User: The target is the bacterial protein McrC: MTTEEGDLTLSSFIDDMRMHKLFEKFILEFYKKEYPQIKVHSPRIDWALDDSNAIMLPVMQSDITLTKGNQTLIIDAKYYSRILQGYRSHSSLRSGHLYQIFTYVKNKSLEFKETQQQVSGMLLYAKTTEELQPDIVYGMSGNKIGIKSLDLNQEFPYIVNQLHTIVAEHFPLY

The starting binder is a nanobody: DVQLQESGGGLVQAGGSLRLSCAASGSVSSFAAMGWWRQAPGKEREFVARIINNGKIDLADSVKGRFTISIDSAENTLALQMNRLKPEDTAVYYCFAFRGRDYWGQGTQVTVSS

Folding the sequences together gives this model.
Amino acid sequence: MTTEEGDLTLSSFIDDMRMHKLFEKFILEFYKKEYPQIKVHSPRIDWALDDSNAIMLPVMQSDITLTKGNQTLIIDAKYYSRILQGYRSHSSLRSGHLYQIFTYVKNKSLEFKETQQQVSGMLLYAKTTEELQPDIVYGMSGNKIGIKSLDLNQEFPYIVNQLHTIVAEHFPLY
Amino acid sequence: DVQLQESGGGLVQAGGSLRLSCAASGSVSSFAAMGWWRQAPGKEREFVARIINNGKIDLADSVKGRFTISIDSAENTLALQMNRLKPEDTAVYYCFAFRGRDYWGQGTQVTVSS
Repeated sequence: MTTEEGDLTLSSFIDDMRMHKLFEKFILEFYKKEYPQIKVHSPRIDWALDDSNAIMLPVMQSDITLTKGNQTLIIDAKYYSRILQGYRSHSSLRSGHLYQIFTYVKNKSLEFKETQQQVSGMLLYAKTTEELQPDIVYGMSGNKIGIKSLDLNQEFPYIVNQLHTIVAEHFPLY
Repeated sequence: DVQLQESGGGLVQAGGSLRLSCAASGSVSSFAAMGWWRQAPGKEREFVARIINNGKIDLADSVKGRFTISIDSAENTLALQMNRLKPEDTAVYYCFAFRGRDYWGQGTQVTVSS
């Protein structure tokens, strides 16, 4: 099974522009296929408006959203050459990526304000050549925001096992 | 075709200790998670302990402070060290592993006499 897939590697099949879209679609479709017990989709996220005035507001849409029981995880998949930003000796996470996932999580969390639903976010990066690959979870205003890397330069079963690990970590196996 | 084989079960007096082992047909490091569940007579199977391949450990509240879960890379086994055993710990203990689907062992009986 996986040996036959080794003849057609992900990197040998895909150019740079297609890799971005394929990365998102691979993760979404993988979870849809492998986890029928989890609700897996790519929904639009409504702005939590006090006055219902949506004029000129952009559309928000998650790459992947996983829901099981009282837990929802929003995954924003990033396929870029660099995870960190900064100059000289100071490095930090990309602010635009953090603003996006935080905004998604907060607006989705407010949609569930009448329930016990816990909403978490994750930035999932394709692993780069950078020396530091962040693997961090922050608590931000009552929600967890995680940063993880997915190493695509592996045999397919190991790539897939990284995706299974995300599920094992966020959704209890009972 | 993953195969899991438990060992180390048996009869022990209350307050005693047992160490369960689970041998896997493949590398234990290849699973996203491994762990232990147990089933007492007339009860549903319940979670005991699990270890995720990133090192995170989860324990049921009823065993915290008494049981320790670990991976022995040299022996390629999952272990459950059970200390200060109580009659309530009497059950069949099942090894499980997760890699896209659940894999289960046959179970090993643990009996704690008063």

Where do they meet?

Model: The site is a target helix carrying N161, H164, T165, A168 and E169, the following loop from F171 to Y174, and nearby Y35. Numbering runs sequentially along each chain, not by an antibody scheme. All structures and binding changes here are predictions, not measurements. Each candidate is compared with the reference, the best design so far.

User: The binder's R99, in CDR3, only grazes the target's N161 and H164. What does R99→Q do?

Model: It is expected to help. Q99 hydrogen-bonds to N161 and packs against H164, probably because the shorter, neutral side chain fits the helix surface better. This candidate becomes the reference.

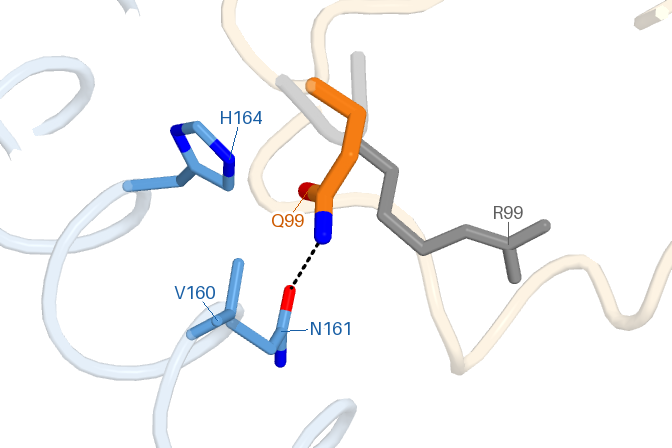
R99→Q near the target's N161 and H164, with the old side chain gray, the new one orange and target residues blue. Dashes in these pictures mark polar contacts in a single prediction; the text follows the consensus of the predictions, so the two can differ.

User: Next door, G100 hydrogen-bonds to the target's H164 through its backbone. What about G100→R?

Model: That is expected to hurt, and the binder has no reliable placement. The loop may need glycine's small size or flexibility here.

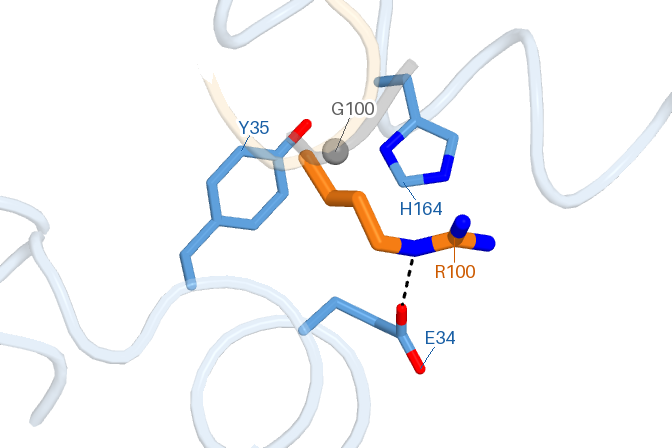
G100→R near the target's E34, Y35 and H164.

User: And S30→T + F31→G + F98→I? In CDR1, S30 and F31 brush the target's N161, while F98 in CDR3 rests against Y35, V167, A168 and L173.

Model: Together they are expected to hurt badly, leaving the binding mode uncertain. Losing F98's broad hydrophobic contact is a plausible cause, though the mutations are not separated.

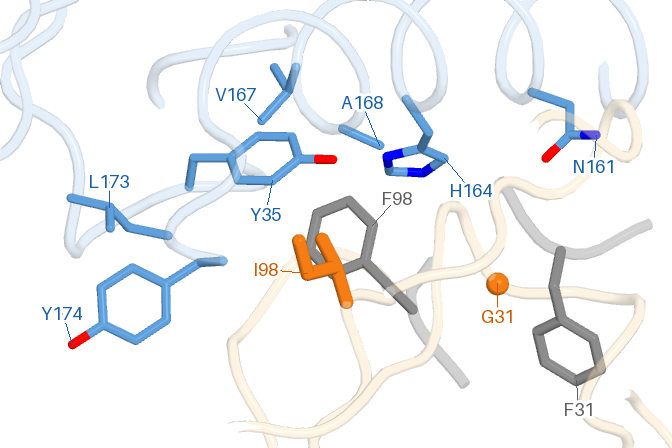
F98→I and F31→G near the target's Y35, N161, A168 and L173.

User: R50, in CDR2, hydrogen-bonds to the target's A168 backbone and, like CDR3's F96, lies against L173. How does R50→T + F96→L + F98→Y fare?

Model: It is expected to hurt a great deal, with no trustworthy pose. All these positions meet L173, so changing them together may unsettle that hydrophobic patch.

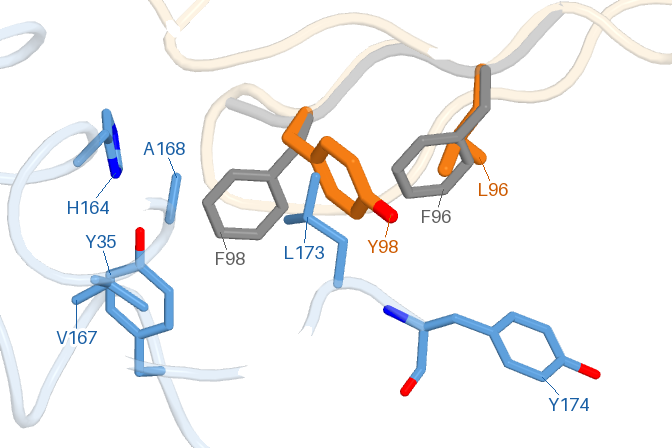
F98→Y and F96→L, overlaid on the earlier pose, near the target's Y35, A168 and L173.

User: What of I52→Y + N53→T + Q99→T? In CDR2, I52 packs against the target's E169 and N53 skims N161 and T165; Q99 bonds to N161.

Model: This set, too, is expected to hurt severely. No clear pose emerges, but tyrosine could crowd the helix, and threonine may be too short to replace Q99's bond.

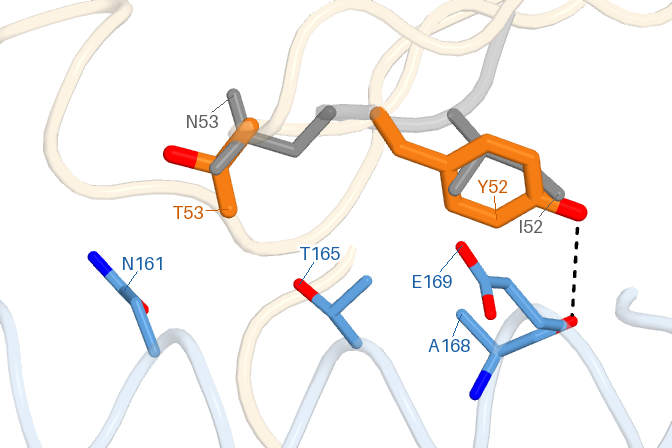
I52→Y and N53→T near the target's N161, T165 and E169.

User: Suppose F31→D + G100→D, at the light contact with the target's N161 and the backbone bond to H164?

Model: The pair is expected to hurt substantially, and the complex is poorly defined. Added negative charge may be unwelcome near the target's glutamates, or the loss of glycine may be to blame.

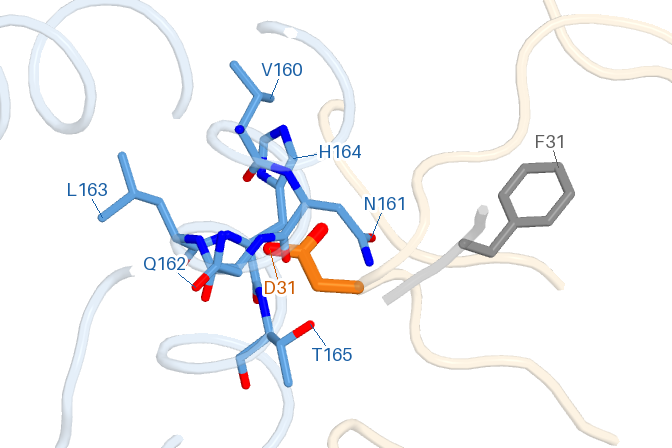
F31→D, overlaid on the earlier pose, near the target's N161, H164 and T165.

User: N54, in CDR2, hydrogen-bonds to the target's E169. What happens with N54→R + G100→D?

Model: Again it is expected to hurt greatly, with no dependable pose. Arginine could in principle pair with E169, but G100→D, shared with the previous candidate, obscures its effect.

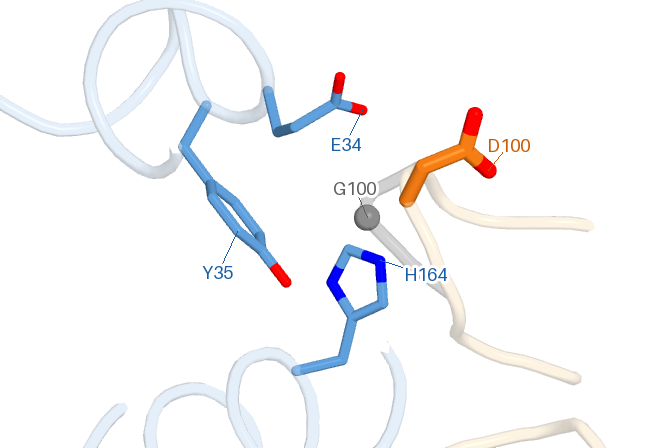
G100→D near the target's E34, Y35 and H164.

User: How about R50→W + F96→L, where both old residues touch the target's L173 and R50 bonds to A168?

Model: This is expected to help, and it becomes the reference. W50 packs against the target's Y174, while L96 hardly reaches L173. Elsewhere, the binder's K56 gains a salt bridge to E169 and its D58 a hydrogen bond to Y174. These contacts may outweigh the lost bond to A168. Evidently F96→L is tolerable in this company.

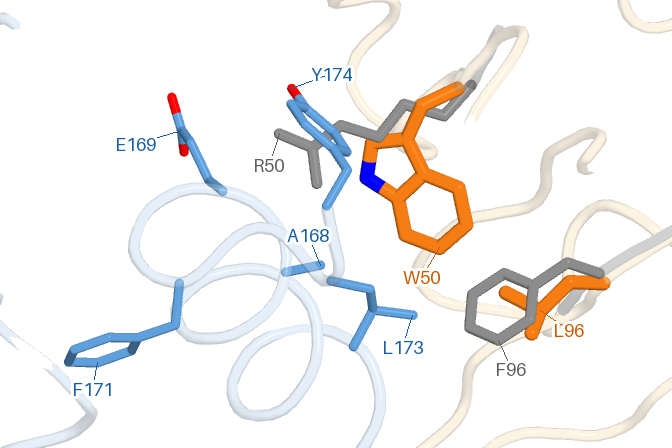
R50→W and F96→L near the target's A168, L173 and Y174.

User: Now A32→P + W50→K + I52→V? A32, in CDR1, bonds through its backbone to the target's N161 and contacts H164 and T165; W50 sits on Y174, and I52 on E169.

Model: The combination is expected to help, giving a new reference. P32 packs against N161, H164 and T165, and V52 stays on E169. K50 lies along L173 and hydrogen-bonds to the backbones of A168 and F171.

The binder's S30 gains a backbone bond to N161, F98 reaches H164, and W104 meets Y174. In exchange, F47 and D58 lose Y174, and N53 loses a bond to N161. Lysine plausibly suits the free carbonyls at the helix end, and proline may stiffen CDR1, but no mutation can be credited alone.

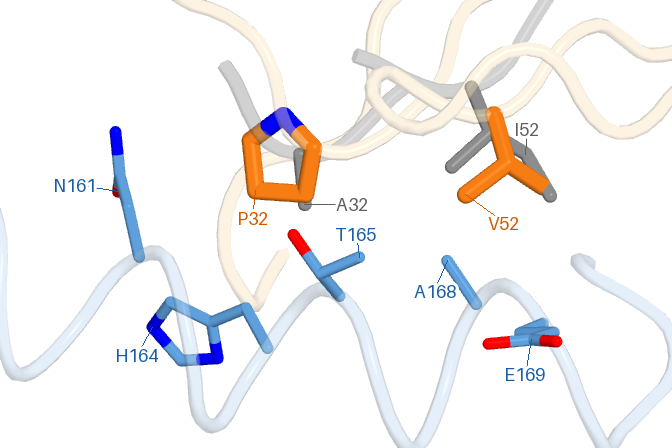
A32→P and I52→V near the target's N161, H164, T165 and E169.

User: F98 now covers the target's Y35, H164, A168 and L173. What does F98→A do?

Model: It is expected to hurt. A98 just grazes L173, and Q99 loses its bond to N161. The binder's A33 and L96 pick up L173 and G100 bonds to the target's Q37, but these apparently cannot replace the ring.

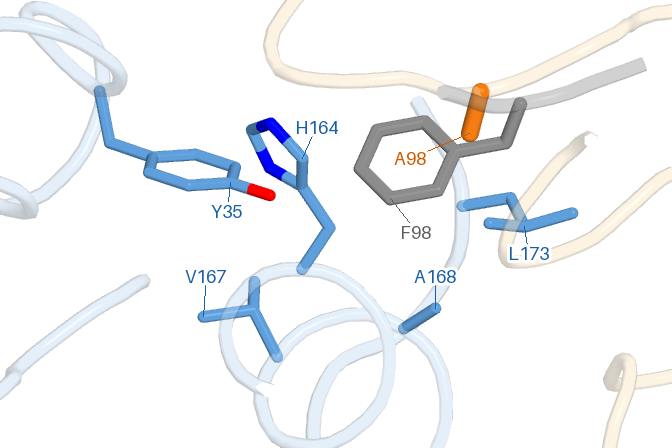
F98→A near the target's Y35, H164, A168 and L173.

User: And G100→N, with the glycine now lightly touching the target's E34, Y35 and H164?

Model: That mutation is expected to hurt. N100 bonds to E34 and packs against H164, and Q99 gains a backbone bond to H164. However, F98 loses H164 and Q99 loses N161. A side chain here seems to disturb its neighbors, consistent with the arginine and aspartate candidates.

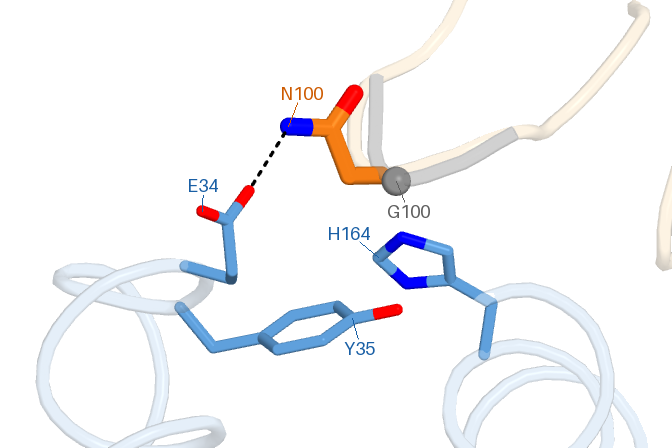
G100→N near the target's E34, Y35 and H164.

User: What about N54→F, at the hydrogen bond to the target's E169?

Model: It is expected to hurt sharply. F54 finds no lasting contact, N53 loses its bond to the target's T165, and K56 comes off E169. Asparagine's small polar side chain probably helps seat CDR2.

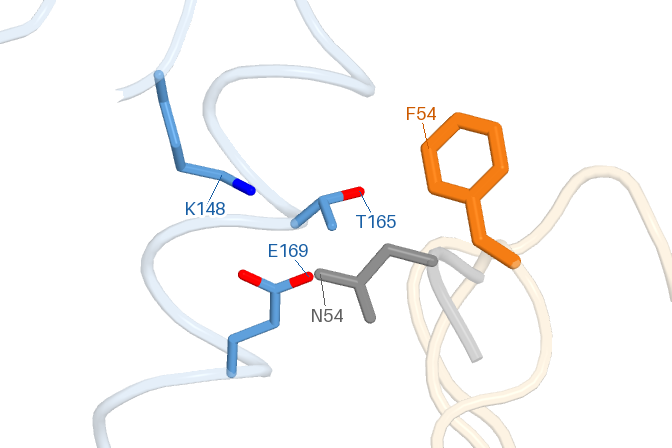
N54→F near the target's K148, T165 and E169.

User: P32 sits against the target's N161, H164 and T165. How does P32→V compare?

Model: The swap is expected to hurt considerably. V32 touches the same residues, but S30 loses its bond to N161 and F98 loses A168, while V52 and L96 gain some packing. The contacts hardly explain so large a drop; proline's hold on the backbone may matter.

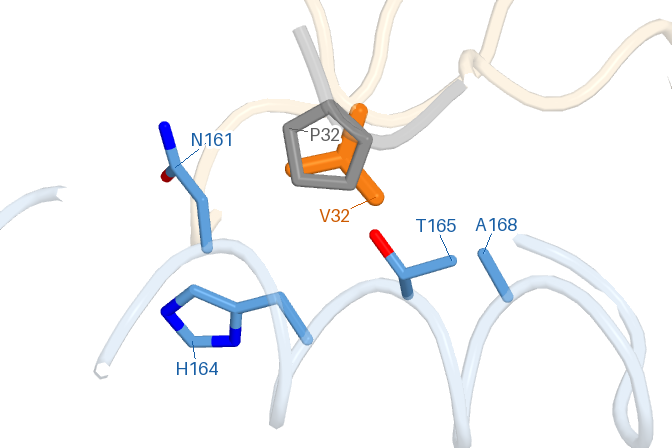
P32→V near the target's N161, H164 and T165.

User: Consider N53→D + F98→I. N53 bonds to and packs against the target's T165, and F98 spans Y35, H164, A168 and L173.

Model: These are expected to hurt heavily. D53 keeps the T165 contacts, but I98 retains only L173, which L96 also contacts. The missing ring is a likely cause, though a negative charge near E169 could contribute.

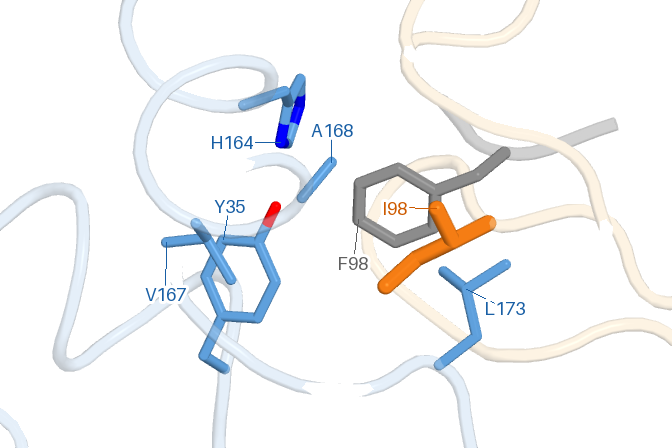
F98→I near the target's Y35, H164, A168 and L173.

User: What about V52→M + F98→L, with V52 against the target's E169 and F98 in that same patch?

Model: They are expected to hurt a lot, and no convincing pose results. Leucine may not cover what the flat ring does, and methionine may be too long beside the helix.

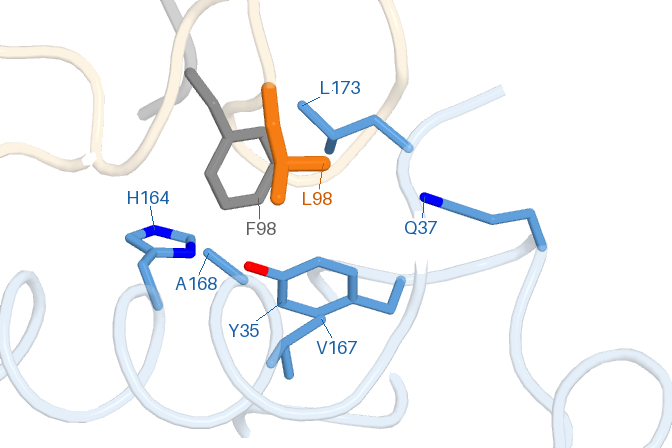
F98→L near the target's Y35, H164, A168 and L173.

User: K56, in CDR2, packs against the target's E169. What does K56→Y do?

Model: It is expected to help, and becomes the reference. Y56 keeps that packing, and V52 now also reaches A168. Lysine's salt bridge is already absent in the preceding reference, so a ring may simply offer a better surface at little cost.

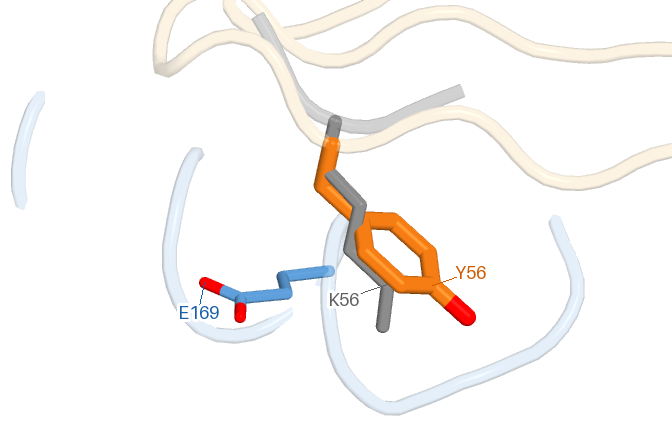
K56→Y beside the target's E169.

User: Which design is best overall?

Model: That last candidate, carrying A32→P + R50→K + I52→V + K56→Y + F96→L + R99→Q. It has a confidently modelled interface and is predicted to bind far better than the start.

Its sequence is: DVQLQESGGGLVQAGGSLRLSCAASGSVSSFPAMGWWRQAPGKEREFVAKIVNNGYIDLADSVKGRFTISIDSAENTLALQMNRLKPEDTAVYYCLAFQGRDYWGQGTQVTVSS

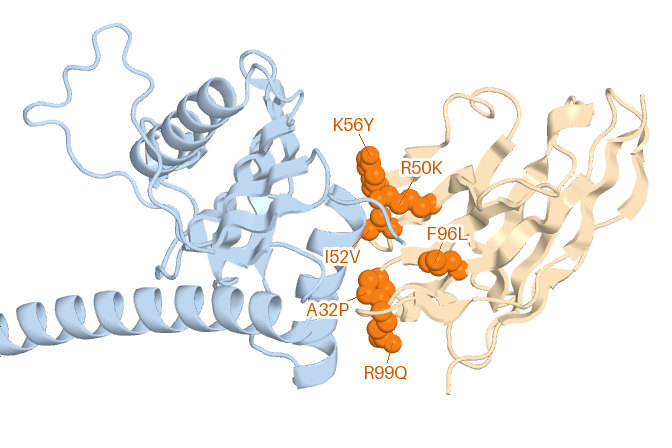
The final complex, with the target pale blue, the binder pale orange and side chains that differ from the start as orange spheres.

User: So what does this target want from a binder?

Model: The predictions favor phenylalanine at binder position 98, bridging the target's Y35, H164, A168 and L173. Along the helix, they favor rigid P32 and the neutral amides Q99, N53 and N54, which bond to N161, T165 and E169 respectively. Compact V52 and aromatic Y56 pack around E169, K50 bonds to the backbone at the helix end, and framework W37 and W104 cover Y174.

They argue against shrinking F98, adding a side chain at G100, exchanging P32 for valine or putting a hydrophobic ring at 54. Larger residues at 52 and added aspartates also look unfavorable, though that evidence comes only from combined mutations.